User: The target is a polymerase nucleotidyl transferase domain-containing protein from the Terrabacteria group, possibly just one domain of it, and the binder is a nanobody.

Target sequence: MAAVTTSRVVASGAAPDLALLRAKREEILRVAERHGASHLRVYGSVARGEARPTSDIDLLVTFERGRSLVDEVELQQELETLLGYHVDIAEDVHHAIRDHVLAEAVSL

Starting nanobody: QLQLVESGGGLVQAGGSMRLSCAASGTFLILLAGWHRQAPGKQRELVAKIRNGRTVYDDSVKGRFTISRDNTKNTVYLQMNSLKVEDTAVYYCAAVGSDSNLDFYWGQGTQVTVSS

A model of the two together, with the target as the first chain:
């Protein structure tokens, strides 16, 4: 009698982490480029290694001058589809970024 | 379902000020909002946007325009100071509601005309 193999695919409550983002880096950067976004950095709980399954992926980006609100919304939605988690887009503008965000941010 | 209603547009002399309002009707909170403008013969361009208290402005309006939001009224404002003739355009409010299900909404637009 064959032994029972209890190999199971656990339906994931997995937290987002840097490893996921790095594994999909090329795809993330292509999506970003289509919307005029560059200089992507991760901050927040994912960057600190403290994310929970319900955590957002927090991204800093720089948009090309002249990009519309539509570009931000579509970038967020495409990345959410790609990654399977909620994504929060913050734009990296010189005077709008708090010091603690810059200190923890990790480049993709 | 979210509807956006702009108000406050009209005619103003160069150097003057004007405040645009964008009131959201319905049950959603505004999560991300912005103002765009379209001058005759030009493409619609982002003027200002706001999310979670973070604001971004086009360089052409920085220092003159201020976007703000009143969550208790579910309303977004654009304060426009030191207006120039080149600010003449139809101004559109845009927003994403709390449902976040690809529900990106535009207002009908309000005309701002700056005369010299």

What is the site like?

Advisor: A helical stretch of the target offers hydrophobic Leu69, Val70 and Val73 among polar Glu72, Glu74, Gln76 and Gln77. A strand contributes Asp88, Ile89 and Ala90, and loop residues include Arg65, Glu91 and Asp92. All structures and outcomes here are computed, with nothing measured in a lab. Numbering is sequential along each chain and follows no antibody scheme.

User: Every mutation is in the binder, made on the best design so far, the template. What does the first step, p.Leu31Tyr in CDR1, do?

Advisor: It outperforms the starting nanobody in silico and becomes the template. The start has no reliable placement on the target, whereas Tyr31 hydrogen-bonds to target Asp88. Its hydroxyl, which leucine lacks, may supply an anchor.

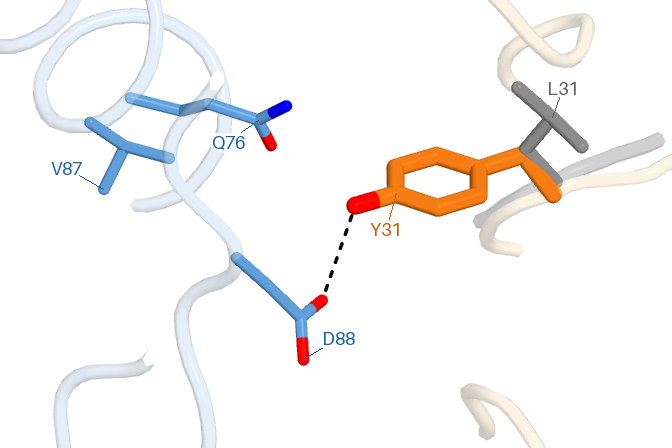
Close-up of p.Leu31Tyr, with the old side chain gray, the new one orange, and target Gln76, Val87 and Asp88 blue. Each close-up shows one of several predicted models, with close polar atoms joined by dashes; a bond that most other predictions lack is treated as absent in the text.

User: What about p.Ala33Met in the same loop?

Advisor: Predicted affinity is lower, so the template stands. Ala33 only grazes target Leu69, and with methionine the binder cannot be placed confidently. So faint a contact does little to explain the loss.

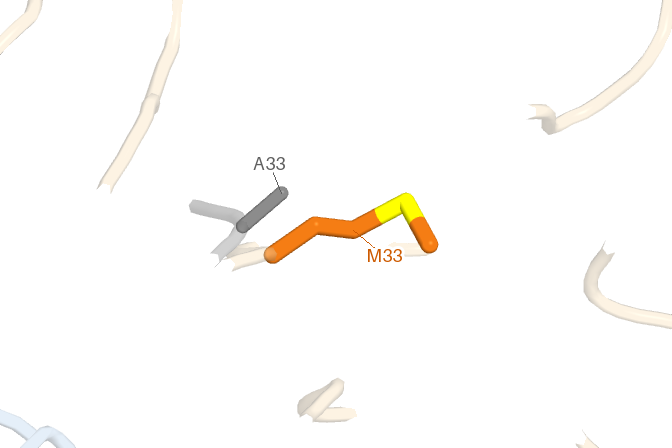
The mutation p.Ala33Met, with no target residue near enough to draw.

User: And p.Lys49Asn in CDR2?

Advisor: The modelled interface deteriorates sharply. Lys49 rests against target Leu69 and forms salt bridges with target Glu72 and Glu91, while the variant has no dependable pose. Short, neutral asparagine probably cannot link those acids, and lysine stays.

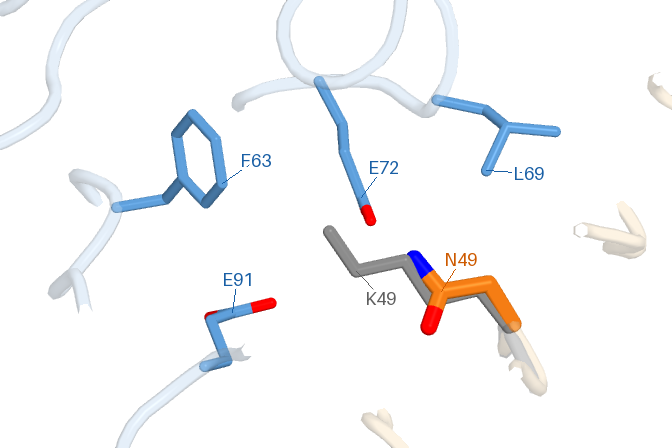
The p.Lys49Asn variant laid onto the template's pose, with target Phe63, Leu69, Glu72 and Glu91.

User: Suppose p.Ala33Met comes with p.Arg54Asn and p.Val56Phe in CDR2 and p.Phe104Gln in CDR3?

Advisor: Predicted affinity is far higher, and all four enter the template. Arg54 only skimmed target Ile89 and Ala90, but Asn54 hydrogen-bonds to target Asp88 and the Ile89 backbone. Phe56 lies against target Glu91, as valine did. Gln104 gives up phenylalanine's packing on target Val70 and Val73, keeps Leu69 and adds a hydrogen bond to its backbone. Met33 hardly reaches that leucine.

The pose also shifts: binder Tyr31 and Leu32 meet target Val73, framework Glu45 pairs with target Arg65, and binder Leu102 leaves target Gln76. The new hydrogen bonds may help, but no single mutation can take the credit.

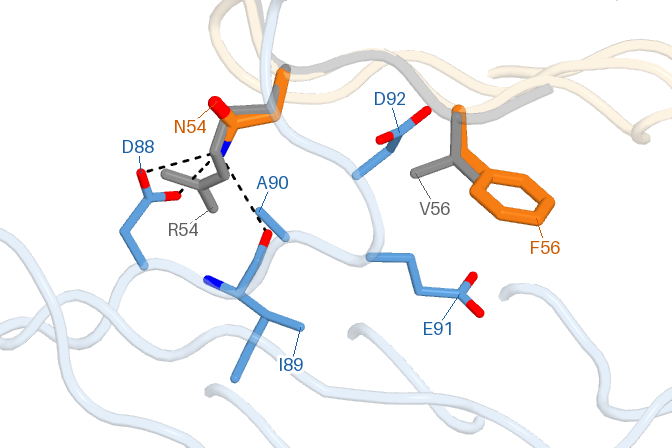
The mutations p.Arg54Asn and p.Val56Phe, with the old binder laid onto the new pose beside target Asp88 through Asp92.

User: How do p.Tyr31Leu, p.Leu32Ala, p.Arg51Tyr and p.Ala95Arg, spanning all three CDRs, fare?

Advisor: They underperform badly in silico and are dropped. In the template, Tyr31 and Leu32 cover the target helix around Val73, Arg51 hydrogen-bonds to target Gln76, and Ala95 brushes target Leu69. No trustworthy pose remains. Lost packing or a bulky charge beside that leucine could each contribute.

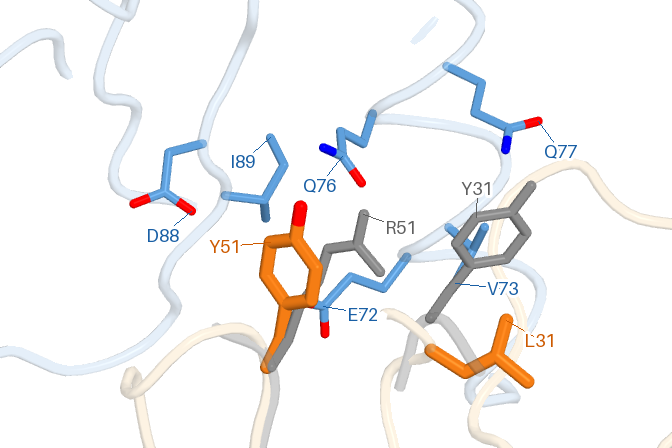
The mutations p.Arg51Tyr and p.Tyr31Leu overlaid on the template's pose, near target Glu72, Val73, Gln76 and Asp88.

User: What happens with p.Asn54Pro alone?

Advisor: Predicted affinity is much lower, so Asn54 stays. The hydrogen bonds to target Asp88 and the Ile89 backbone vanish, leaving a glancing contact with Ala90. Proline cannot donate hydrogen bonds and restricts the loop, which likely makes it a poor partner for this strand.

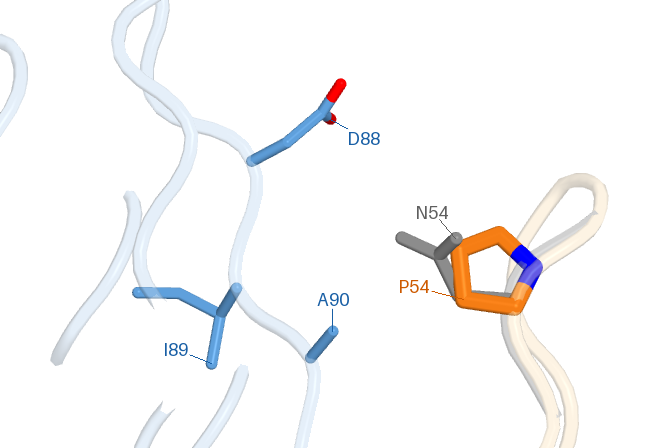
A view of p.Asn54Pro with target Asp88, Ile89 and Ala90.

User: And p.Leu32Lys and p.Arg51His, together with p.Asp103Trp and p.Gln104Trp in CDR3?

Advisor: This step greatly underperforms the template in silico and is discarded. Without a credible pose, the variant no longer shows Leu32's packing on the target helix, Arg51's bond to target Gln76 or Gln104's bond to the target Leu69 backbone. Asp103 had only grazed target Val70. Added charge or bulk may be responsible, but the effects cannot be separated.

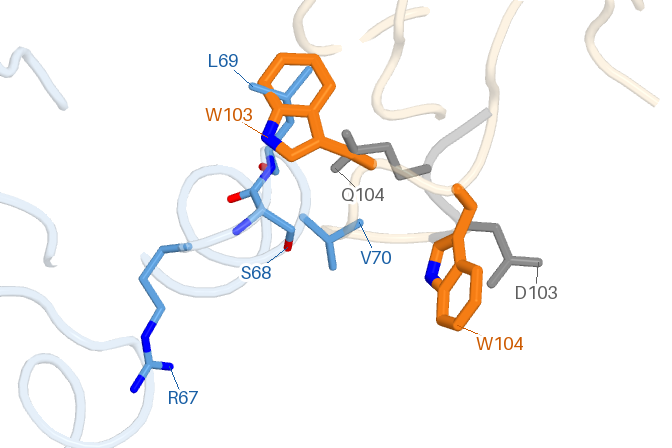
The mutations p.Gln104Trp and p.Asp103Trp superposed on the template's pose, with target Arg67, Ser68, Leu69 and Val70.

User: What does p.Leu102Gly in CDR3 do?

Advisor: The modelled interface deteriorates, and leucine is retained. Leu102 sits against target Val73, whereas glycine scarcely reaches target Val70 and Glu74. Removing the side chain presumably uncovers hydrophobic surface and loosens the loop.

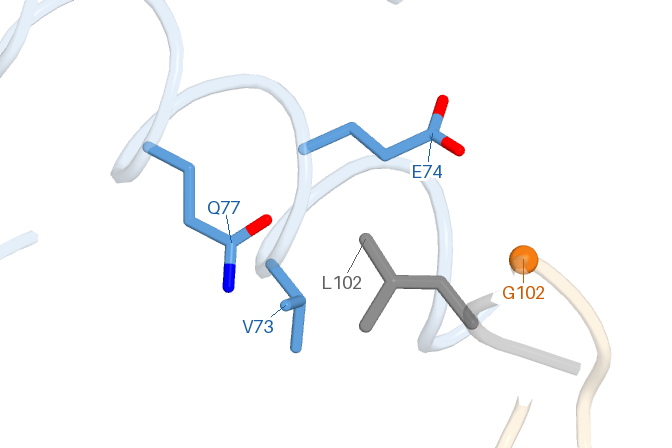
The mutation p.Leu102Gly beside target Val73, Glu74 and Gln77.

User: How about p.Arg51Phe in CDR2?

Advisor: Predicted affinity is higher, and Phe51 joins the template. Arginine's hydrogen bond to target Gln76 gives way to packing across Glu72, Val73 and Gln76, while binder Asn52 takes over bonding to that glutamine. The ring seems to suit the helix face, although binder Glu45 loses target Arg65 and binder Lys49 loses target Leu69.

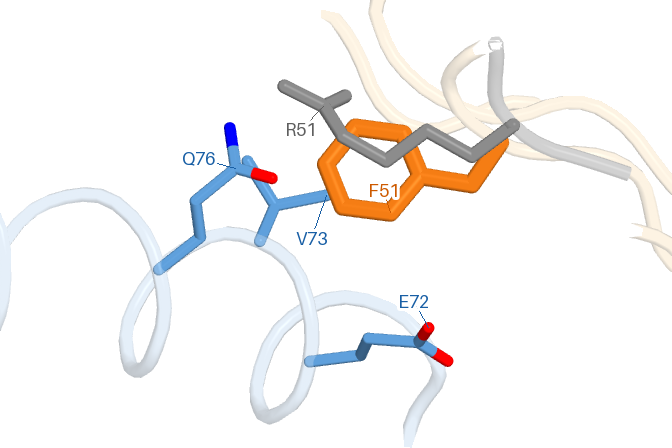
Close-up of p.Arg51Phe with target Glu72, Val73 and Gln76.

User: And p.Ser98Arg in CDR3?

Advisor: Predicted affinity is about level, so the template is unchanged. Serine has no consistent target contact, and arginine merely brushes target Gln77. Binder Leu102 gains packing on target Val70, without evident benefit.

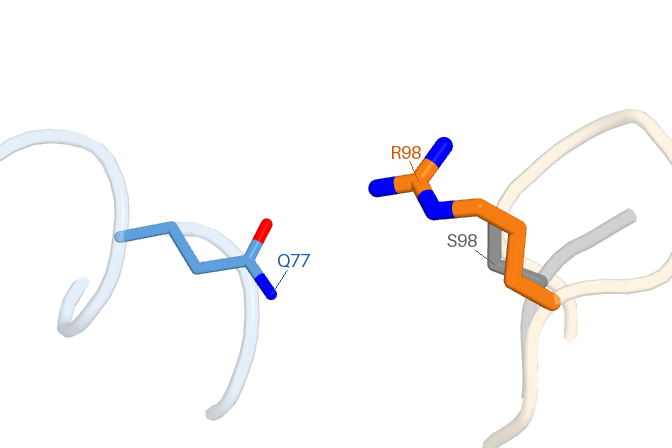
The mutation p.Ser98Arg near target Gln77.

User: What if p.Ser98Arg is combined with neighbouring p.Asp99Ser and with p.Leu32Ala?

Advisor: The modelled interface improves, and all three carry forward. Arg98 now hydrogen-bonds to target Gln77. Ala32 keeps target Leu69 but releases Glu72 and Val73, and binder Lys49 regains that leucine. Binder position 99 has no lasting contact either way. Removing its charge might free Arg98 to reach the target, though this step does not isolate that effect.

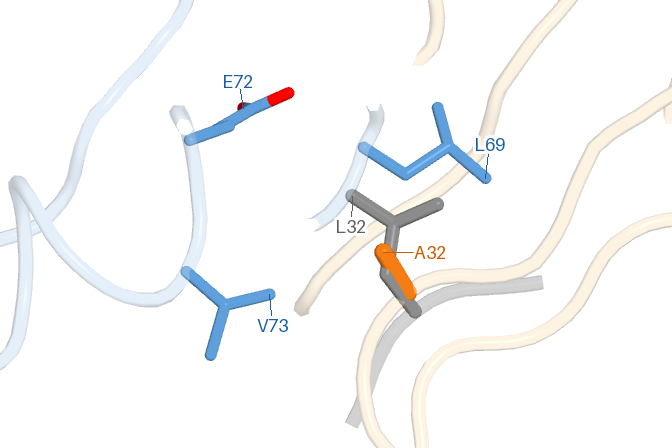
A view of p.Leu32Ala with target Leu69, Glu72 and Val73.

User: What comes of p.Tyr31Leu, p.Ala32Leu, p.Asn54His and p.Asp103Tyr?

Advisor: The set underperforms in silico and is not kept. Leu31 still meets target Val73, Leu32 recovers its wider helix contacts, and Tyr103 skims target Val70 as aspartate did. However, His54 keeps only the packing on target Ala90, losing the strand hydrogen bonds, and binder Lys49 slips off target Leu69. Those losses plausibly outweigh the added packing.

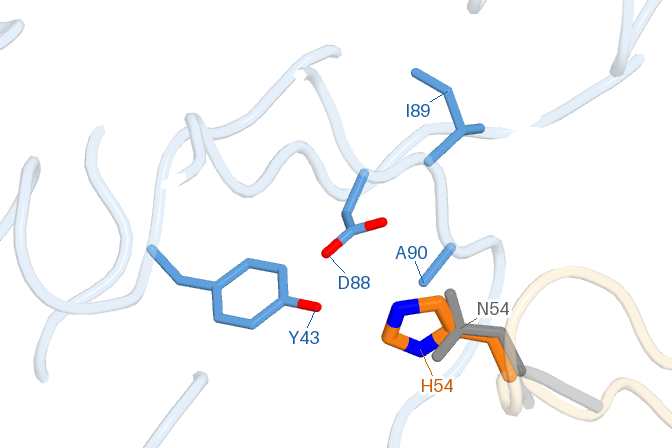
The mutation p.Asn54His with target Tyr43, Asp88, Ile89 and Ala90.

User: And p.Asn52His, p.Asn54His and p.Asp58Trp, all in CDR2?

Advisor: Predicted affinity is far lower, and the template holds. His52 loses the hydrogen bond to target Gln76. His54 bonds to target Asp88 but not to the Ile89 backbone. Trp58 leans on target Arg65 where aspartate formed a salt bridge. Together, these suggest that bulky rings replace this loop's small polar groups poorly.

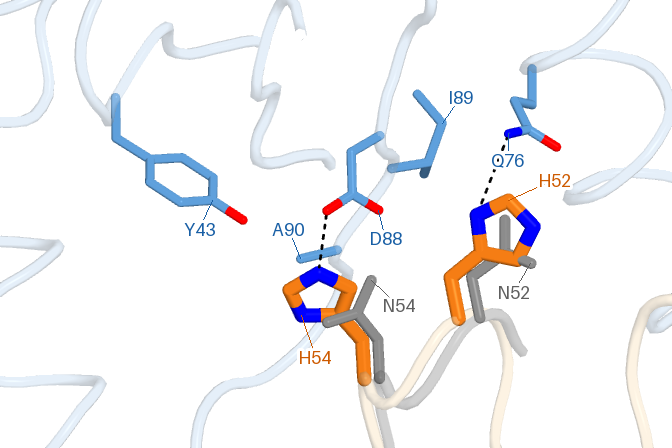
The mutations p.Asn54His and p.Asn52His with target Tyr43, Gln76, Asp88, Ile89 and Ala90.

User: How do p.Asn54Gln and p.Phe56Leu do with p.Ala94Gly in CDR3?

Advisor: The modelled interface deteriorates severely, so none is adopted. The template has Asn54 on the target strand, Phe56 on target Glu91 and Ala94 just reaching target Leu69, but the variant's placement is uncertain. Glutamine's extra length could misalign the amide, though the other mutations may matter as much.

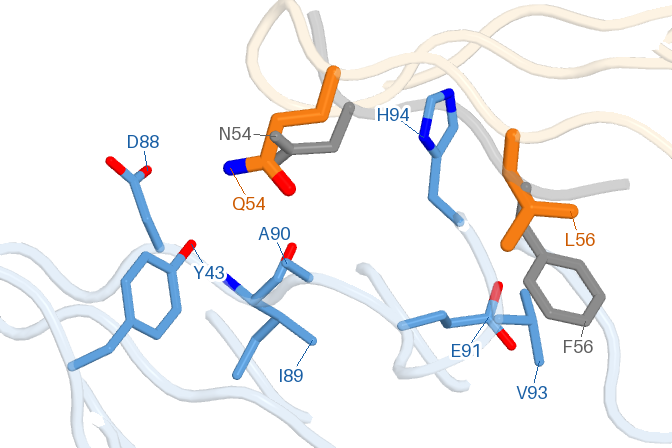
Close-up of p.Asn54Gln and p.Phe56Leu with target residues including Asp88, Ile89, Ala90 and Glu91.

User: What about p.Tyr31Arg?

Advisor: It underperforms in silico, leaving Tyr31 in place. Both side chains contact target Val73, but binder Ala32 loses target Leu69 and binder Arg98 loses its bond to target Gln77. A flexible, charged residue here may disturb nearby contacts.

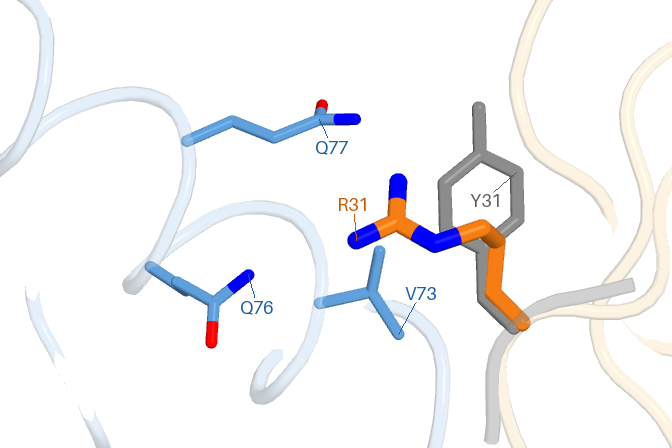
The mutation p.Tyr31Arg beside target Val73, Gln76 and Gln77.

User: And p.Met33Leu?

Advisor: Predicted affinity is lower, so methionine remains. Either residue only grazes target Leu69, but binder Ala32 loses its packing there. The effect may be indirect, through the shape of CDR1.

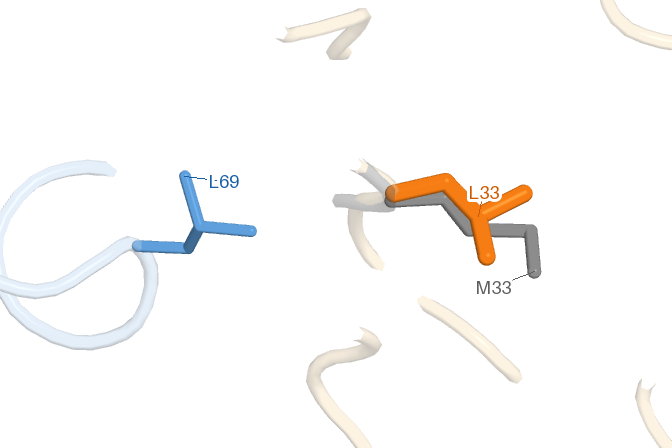
A view of p.Met33Leu with target Leu69.

User: What do p.Val96Leu, p.Arg98Lys and p.Leu102Trp do in CDR3?

Advisor: They underperform by a wide margin in silico and are set aside. In the template, Val96 nestles against target Leu69, Val70 and Val73, Arg98 bonds to target Gln77, and Leu102 covers target Val73 and Glu74. The variant finds no convincing pose, perhaps because larger side chains crowd the helix.

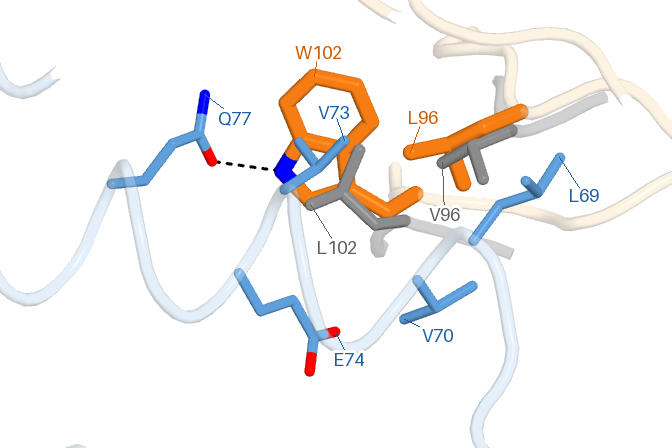
The mutations p.Leu102Trp and p.Val96Leu laid onto the template's pose, with target Leu69, Val70, Val73, Glu74 and Gln77.

User: And p.Val96Ile by itself?

Advisor: Predicted affinity is much lower, and valine stays. Isoleucine touches the same target Leu69, Val70 and Val73, so the contacts do not explain the drop. A fit too snug for another methyl group is one possibility.

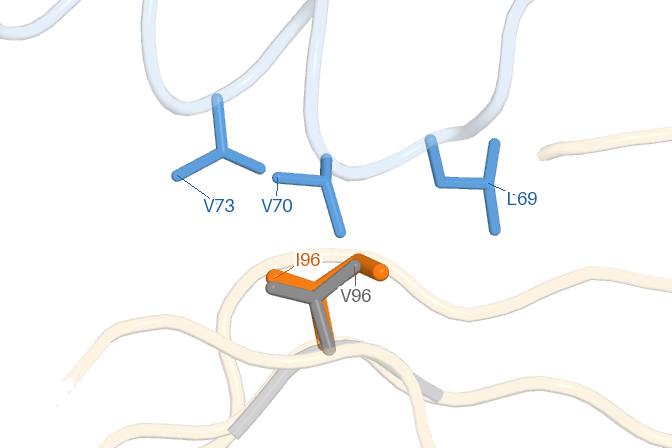
Close-up of p.Val96Ile with target Leu69, Val70 and Val73.

User: Which design is best overall, and what does this target want?

Advisor: The template formed by adding p.Leu32Ala, p.Ser98Arg and p.Asp99Ser is best, with a confident modelled interface and far higher predicted affinity than the start. It also carries p.Leu31Tyr, p.Ala33Met, p.Arg51Phe, p.Arg54Asn, p.Val56Phe and p.Phe104Gln.

Final sequence: QLQLVESGGGLVQAGGSMRLSCAASGTFLIYAMGWHRQAPGKQRELVAKIFNGNTFYDDSVKGRFTISRDNTKNTVYLQMNSLKVEDTAVYYCAAVGRSSNLDQYWGQGTQVTVSS

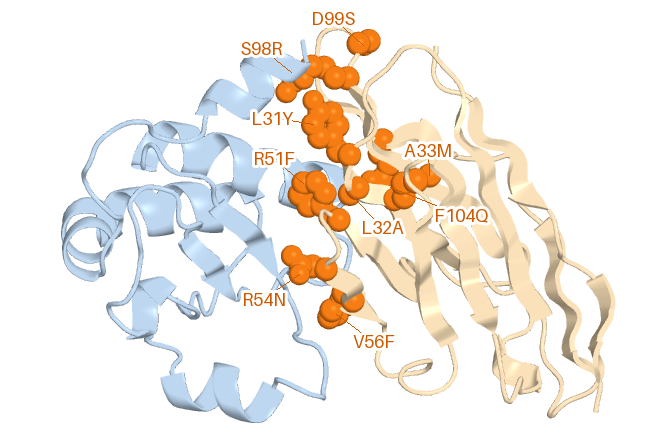
The whole final complex, with the target pale blue, the binder pale orange and side chains differing from the start as orange spheres.

The predictions favor closely fitted hydrophobic cover for the target helix around Leu69, Val70 and Val73, supplied by the binder's aromatic Tyr31 and Phe51, compact Ala32 and Val96, and Leu102. Around that patch, they favor hydrogen bonds from binder Asn52, Arg98 and Gln104 to target Gln76, Gln77 and the Leu69 backbone, respectively. Binder Asn54 offers a short amide to target Asp88 and the Ile89 backbone, with binder Phe56 resting on target Glu91.

They also favor complementary charges, most clearly binder Lys49 between target Glu72 and Glu91. In the final model, binder Glu45 and Asp58 both pair with target Arg65, and binder Lys62 with target Asp92.

Single mutations in the binder argue against asparagine at 49, proline at 54 and isoleucine at 96, and less strongly against arginine at 31, leucine at 33 and glycine at 102. Histidines in CDR2 and added tryptophans fare poorly too, but appear only in combinations. Context matters, since Met33 underperforms in silico alone yet belongs to the best design.